# Editing a minibinder against OIG-1, side chain by side chain

A protein surface built from strands and loops mixes greasy side chains with charges and exposed backbone. A binder must cover the nonpolar parts while offering new partners to the polar groups it takes out of water. Here that problem was posed to a 91-residue minibinder by the immunoglobulin domain-containing protein OIG-1 of Caenorhabditis elegans.

Target sequence: KSSHIEDLDFTDHTNGSPKISRSSYFKQDFRLGYKLKLFCESSGNPRPQIVWYHRGVEVNPDHNRTIRFSIHGDTVSSHLEVDPTSIGDKGEYECVATNLKGSRVKKFLTDYQY

Starting binder: SIEDLIREALRAAEEVLRNDTARARRRLRRRMRRLLREIKEAGSDDEDLKIIARNIKLARAEKLPRSVFRSNLKVLVQVIENYLAKREAQQ

All structures and outcomes described here were predicted by computer, and none was measured. Each candidate was made from, and compared with, the best design so far, called the current lead. The starting binder, which could not be placed reliably on the target, was the first lead. Edited residues always belong to the binder.

## Candidate 1: Ser67→Asn and Ser71→Val

Ser67→Asn with Ser71→Val, both in helix 4, was predicted to make the binder less potent at binding the target. Small hydroxyl side chains gave way to an amide and a branched hydrocarbon. Neither design had a dependable bound structure, so contacts could not explain the decline. The pair was dropped.

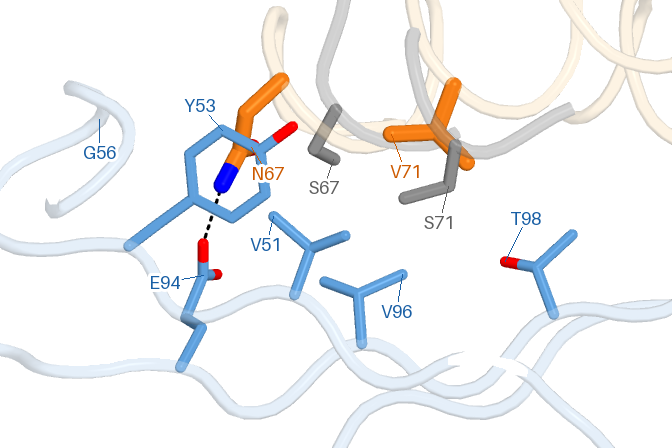
Ser67→Asn and Ser71→Val with target Tyr53, Glu94 and Val96, showing old side chains in gray, new ones in orange and target residues in blue. Throughout, dashed lines are the polar contacts of just the one model drawn; the text follows the consensus of the predictions, so the two can differ.

## Candidate 2: Arg66→Met

Arg66→Met, in helix 4, likely left predicted complex formation about the same. The uncharged methionine only grazed target Gly56, and the starting binder offered no reliable contacts for comparison. Arg66 stayed.

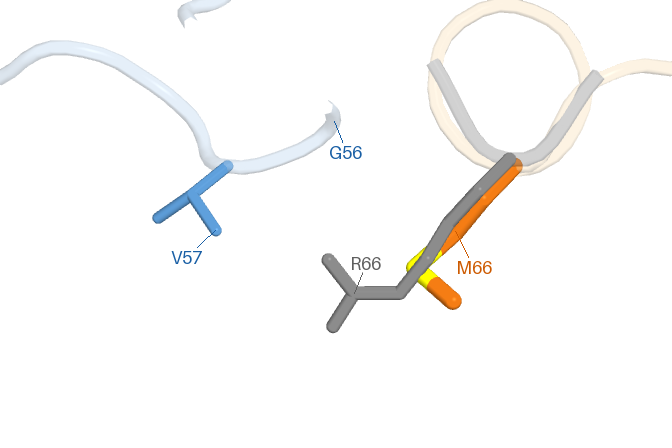
Arg66→Met with target Gly56 and Val57.

## Candidate 3: Arg70→Asp

For predicted binding, Arg70→Asp in helix 4 was slightly beneficial. The binder now took a defined position, with Asp70 lying against target Tyr53 and hydrogen-bonding to it. Its carboxylate also sat near target Glu58, and repulsion between these like charges may have limited the gain. This candidate became the current lead.

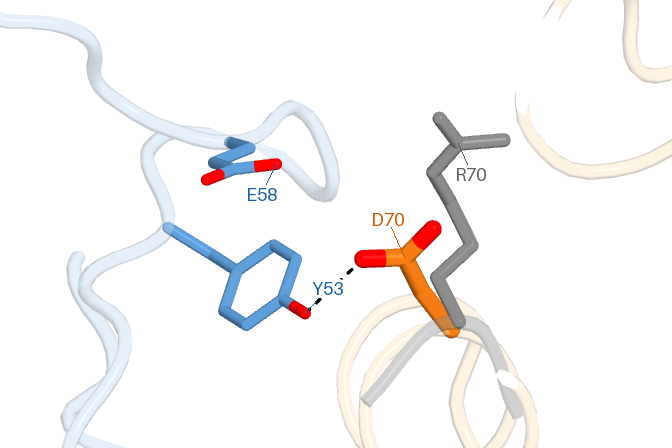
Arg70→Asp with target Tyr53 and Glu58.

## Candidate 4: Asp70→His

Modeling suggested that, upon Asp70→His, the binder gained affinity. Histidine only brushed target Tyr53 and gave up the hydrogen bond to it, while binder Asn72 lost its bond to target Ser103. However, the negative charge beside target Glu58 was gone. Relief of that repulsion by a mostly neutral side chain plausibly outweighed the lost bonds. His70 was carried forward.

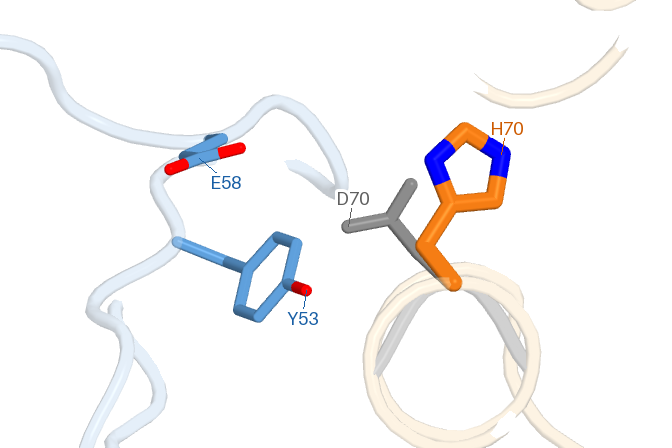
Asp70→His with target Tyr53 and Glu58.

## Candidate 5: Ser71→Arg and Gln78→Leu

Ser71→Arg with Gln78→Leu, in helix 4, was predicted to render the binder far less potent. Ser71 had hydrogen-bonded to target Tyr53 and rested on target Val96, while Gln78 had bonded to target Gln49. Afterward, no reliable complex emerged. Arginine may have been too long for the serine's niche, and leucine's side chain cannot hydrogen-bond, but their effects could not be separated. Neither was kept.

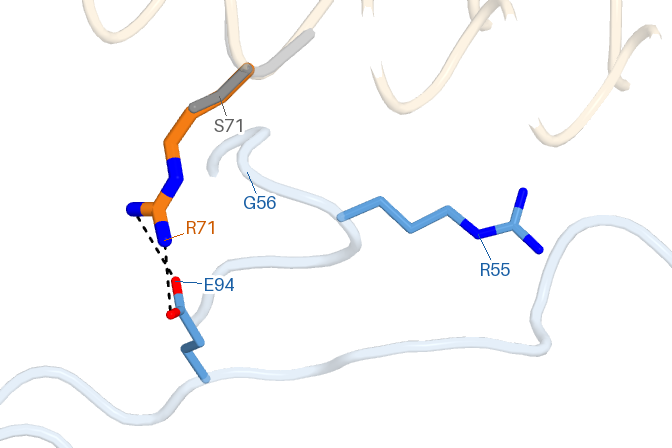
Ser71→Arg, with the old binder laid onto the new pose and target Arg55, Gly56 and Glu94 drawn.

## Candidate 6: Ser67→Phe

Ser67→Phe likely disfavored complex formation in the model. Serine had nestled against target Tyr53, made a backbone hydrogen bond to it and bonded to target Glu94. Phenylalanine kept the Tyr53 contacts and spread over target Gly56, Glu94, Val96 and Val105, but forfeited the Glu94 bond.

Elsewhere, binder Ile51 and Leu58 met target Leu100 and binder Asn72 bonded to target Ser103, while binder Arg54 lost its salt bridge to target Asp12 and its hold on target Thr14. The added contacts apparently did not repay the polar losses, and Ser67 stayed.

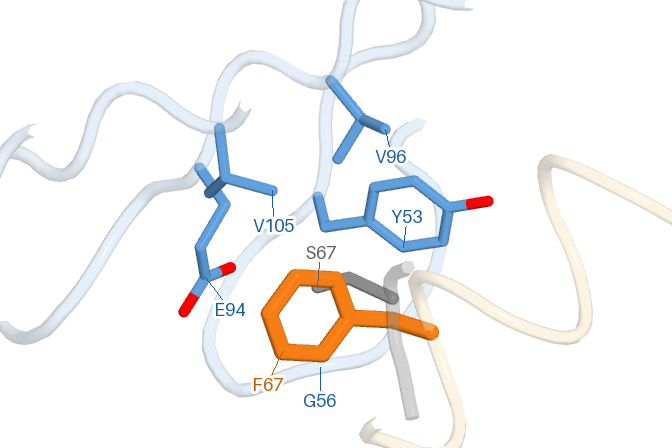
Ser67→Phe with target Tyr53, Gly56, Glu94, Val96 and Val105.

## Candidate 7: Ser67→Phe and Asn72→Tyr

For computed binding, Ser67→Phe with Asn72→Tyr was highly detrimental. In the current lead, Ser67 engaged target Tyr53 and Glu94, and Asn72, further along helix 4, lightly touched target Thr98 and Ser103. With both rings present, the binder's placement became uncertain. Phe67 alone had cost less, suggesting that tyrosine added harm, at least in this pairing. Both edits were discarded.

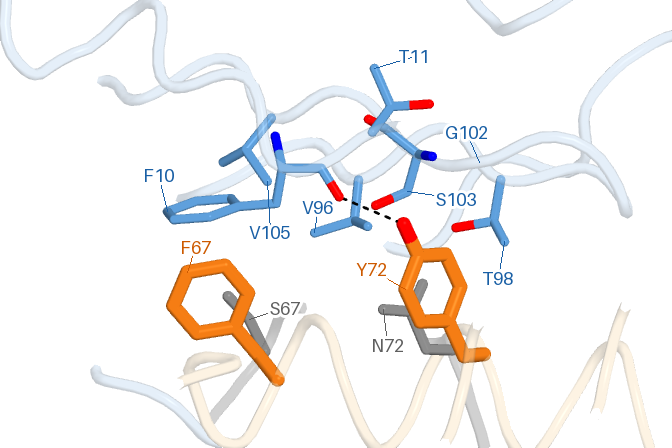
Ser67→Phe and Asn72→Tyr with target Phe10, Val96, Thr98 and Ser103.

## Candidate 8: Val68→Trp and Val75→Asn

Modeling suggested that, upon Val68→Trp and Val75→Asn in helix 4, the binder lost much of its affinity. Val68 had packed against target Phe10 and Val105, and Val75 against target Asn99 and Leu100. The edited binder had no trustworthy bound structure. Either tryptophan's bulk or asparagine's polarity could have spoiled the packing, and both valines were retained.

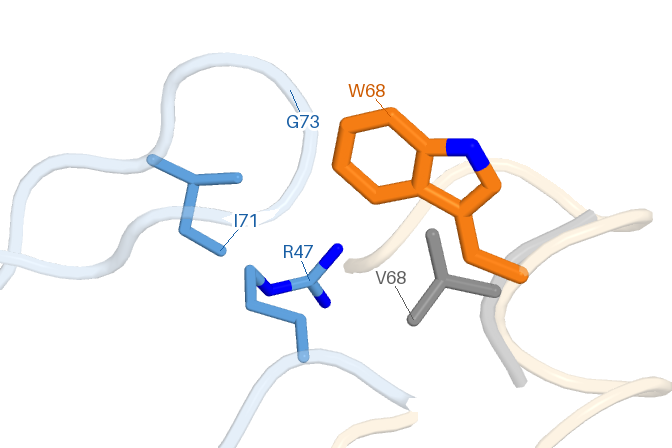
Val68→Trp, with the old binder laid onto the new pose and target Arg47, Ile71 and Gly73 drawn.

## Candidate 9: His70→Tyr and Val75→Gln

His70→Tyr with Val75→Gln was expected to yield a less potent binder than the current lead. Tyr70 leaned more fully on target Tyr53 than histidine had. Gln75 traded valine's contact with target Leu100 for target Thr98 and added a bond to the backbone of target Asn99.

Binder Arg54 and Leu58 found new packing, but Arg54 again let go of target Asp12 and Thr14. That distant loss may have mattered more than the local gains, though neither edit could be singled out. The pair was dropped.

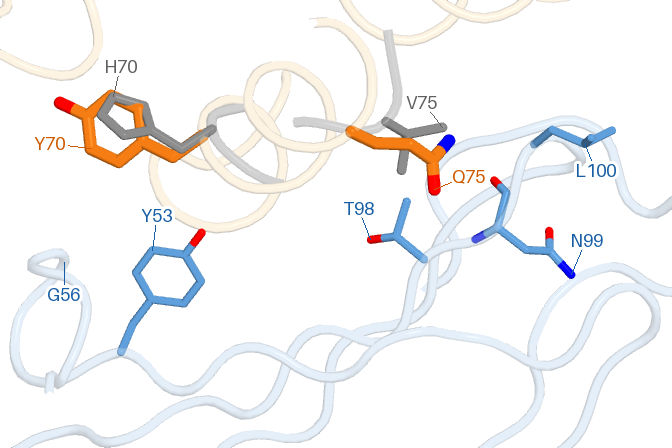
His70→Tyr and Val75→Gln with target Tyr53, Thr98, Asn99 and Leu100.

## Candidate 10: Lys63→Phe and Arg66→Lys

Lys63→Phe with Arg66→Lys was computed to disfavor complex formation strongly. Lys63, in the loop before helix 4, had just reached target Phe10, and Arg66 had hydrogen-bonded to the backbone of target Gly56. The candidate could not be positioned with confidence and was set aside. Methionine had been tolerated at position 66, albeit in an earlier lead, so losing arginine was not necessarily the cause.

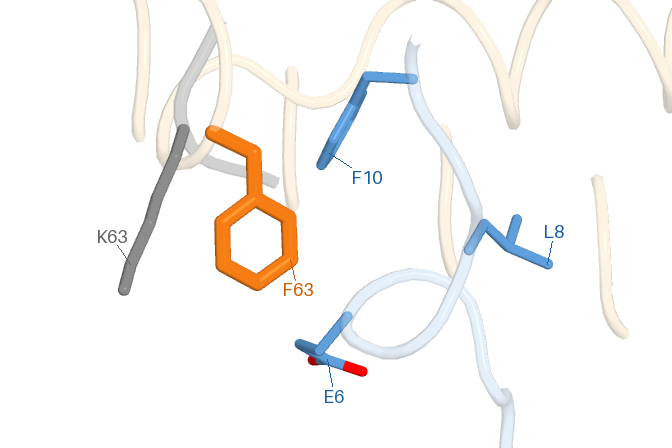
Lys63→Phe with target Glu6, Leu8 and Phe10.

## Candidate 11: Arg66→Tyr and Lys74→Arg

For predicted binding, Arg66→Tyr with Lys74→Arg in helix 4 was very harmful. The current lead had Arg66 bonded to the backbone of target Gly56 and Lys74 in a salt bridge with target Glu58, whereas the candidate had no dependable interface. Arginine preserves lysine's charge but changes its shape, and tyrosine replaces a flexible cation with a ring. Either could have been responsible, and neither was adopted.

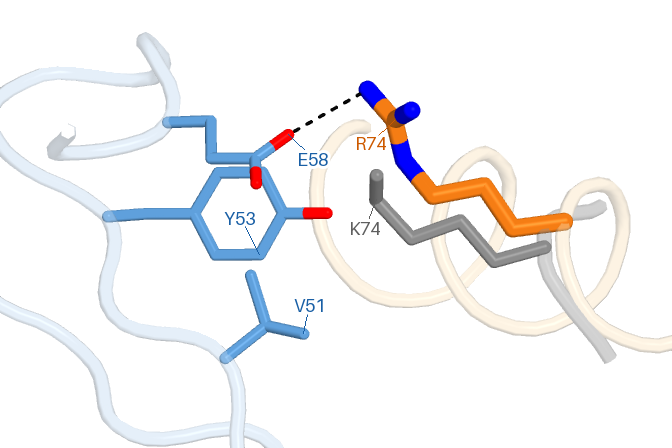
Lys74→Arg with target Val51, Tyr53 and Glu58.

## Candidate 12: Val68→Leu

Modeling suggested that, upon Val68→Leu, affinity fell sharply. Valine had fitted against target Phe10 and Val105, but leucine left the binder without a reliable placement. Since both are hydrophobic, the likely problem was size or branching, a reading consistent with the earlier tryptophan candidate. Val68 stayed.

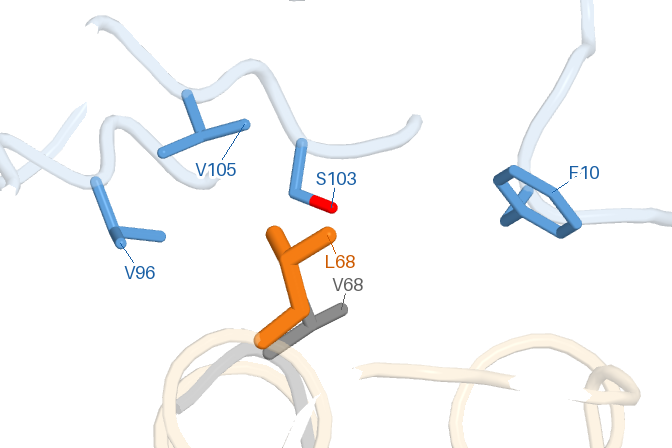
Val68→Leu with target Phe10, Val96, Ser103 and Val105.

## Candidate 13: Pro65→His

Pro65→His, in the loop entering helix 4, was predicted to make the binder much less potent. Proline had lain against target Phe10, and with histidine no convincing complex appeared. Proline both packs well on aromatic rings and stiffens the backbone, so either role may have been missed. The current lead was unchanged.

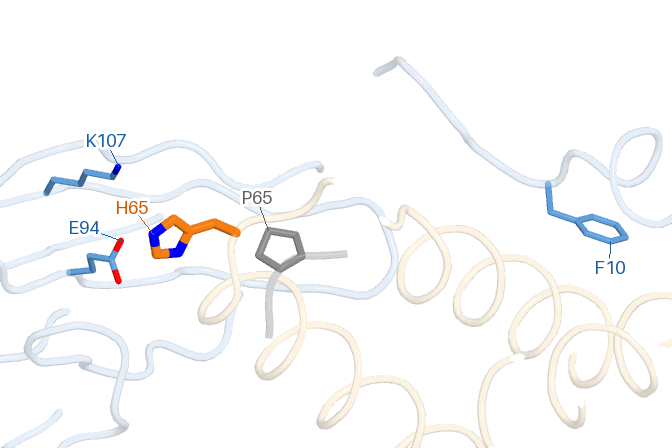
Pro65→His with target Phe10, Glu94 and Lys107.

## Candidate 14: Asn72→Arg

Asn72→Arg likely left modeled complex formation essentially unaffected. Where asparagine had skimmed the surface, arginine packed against target Thr98 and Gly102 and hydrogen-bonded to target Ser103 and the target backbone at Asn99 and Gly102. Binder Val75 gained contact with target Thr98, while binder Asn55 lost its bond to the backbone of target Leu100. That loss, plus the cost of ordering and desolvating arginine, may have canceled the gains. The edit was not kept.

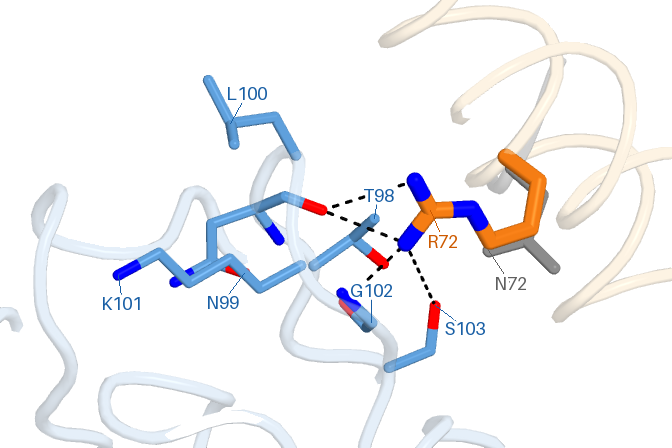
Asn72→Arg with target Thr98, Asn99, Gly102 and Ser103.

## Candidate 15: Glu62→Gln and Asn72→Gln

For predicted binding, Glu62→Gln with Asn72→Gln was highly beneficial. Gln72, a methylene longer than asparagine, turned a glancing contact with target Ser103 into a hydrogen bond. Binder Val75 gained packing on target Thr98, although binder Arg54 lost its packing on target Thr14 and its bond to the backbone of target Lys101.

Loop position 62 had no lasting target contact before or after, but removing its charge could have acted indirectly. The credit therefore went to the pair, and both edits entered the current lead.

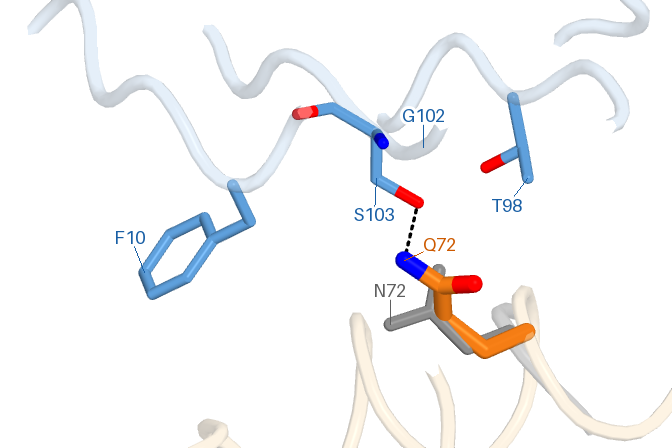
Asn72→Gln with target Phe10, Thr98, Gly102 and Ser103.

## Candidate 16: Leu64→Met

Modeling suggested that, upon the loop edit Leu64→Met, the binder roughly retained its affinity. Leucine had rested on target Phe10, which methionine touched only lightly, so close packing from this position appeared dispensable. With nothing gained, Leu64 stayed.

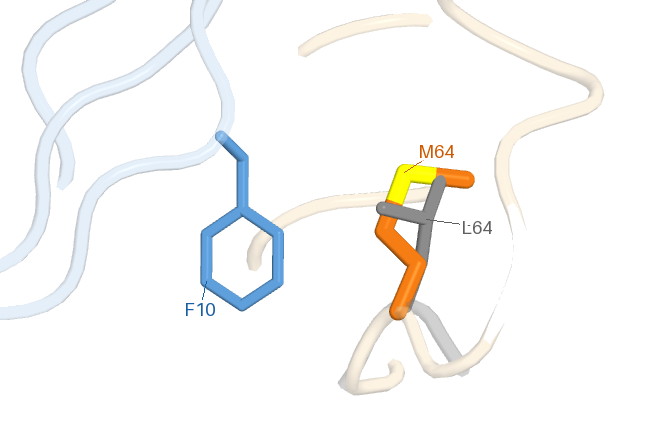
Leu64→Met with target Phe10.

## Candidate 17: Arg54→Lys and Arg60→Met

Arg54→Lys with Arg60→Met, both in helix 3, was predicted to render the binder more potent. Lys54 preserved arginine's salt bridge with target Asp12, and neither residue at position 60 engaged the target consistently. The contacts thus did not explain the gain. Both edits were kept.

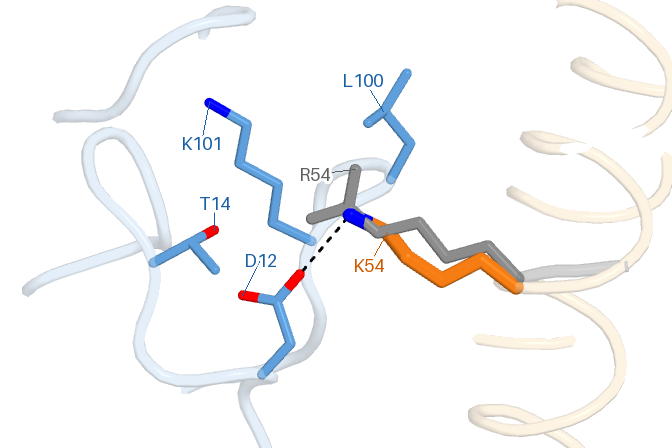
Arg54→Lys with target Asp12, Thr14, Leu100 and Lys101.

## The resulting design

Candidate 17 was the best overall, with a confidently modeled interface and far better predicted binding than the start. It carried Arg54→Lys, Arg60→Met, Glu62→Gln, Arg70→His and Asn72→Gln.

Final binder: SIEDLIREALRAAEEVLRNDTARARRRLRRRMRRLLREIKEAGSDDEDLKIIAKNIKLAMAQKLPRSVFHSQLKVLVQVIENYLAKREAQQ

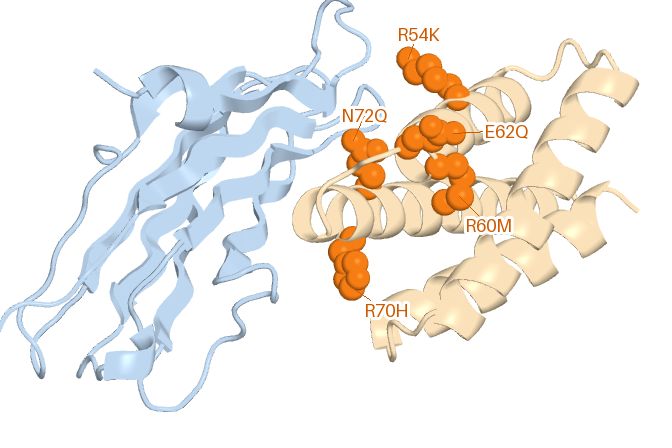
The whole final complex, with the target in pale blue, the binder in pale orange and side chains that differ from the start as orange spheres.

## What this target wants from a binder

The predictions favored an interface carried by helix 4, with compact side chains at its center. Ser67 and Ser71 bonded to target Tyr53, with Ser67 also engaging target Glu94. Val68, joined by the loop's Pro65 and the more tolerant Leu64, covered target Phe10, while Val75 lay on target Thr98 and Leu100.

Around this center, they favored matched polar groups. Positive side chains at binder positions 54 and 74 paired with target Asp12 and Glu58, and glutamines at 72 and 78 bonded to target Ser103 and Gln49. Binder Arg66 reached the backbone of target Gly56, and the mostly neutral His70 rested on target Tyr53. From helix 3, Asn55 and Leu58 held the target loop from Leu100 to Gly102.

The predictions argued against bulk at binder positions 67 and 68, histidine in place of Pro65, an acid at 70 beside target Glu58, and probably any edit that pulls position 54 away from target Asp12. They rewarded close fit and compatible charge more consistently than added contact.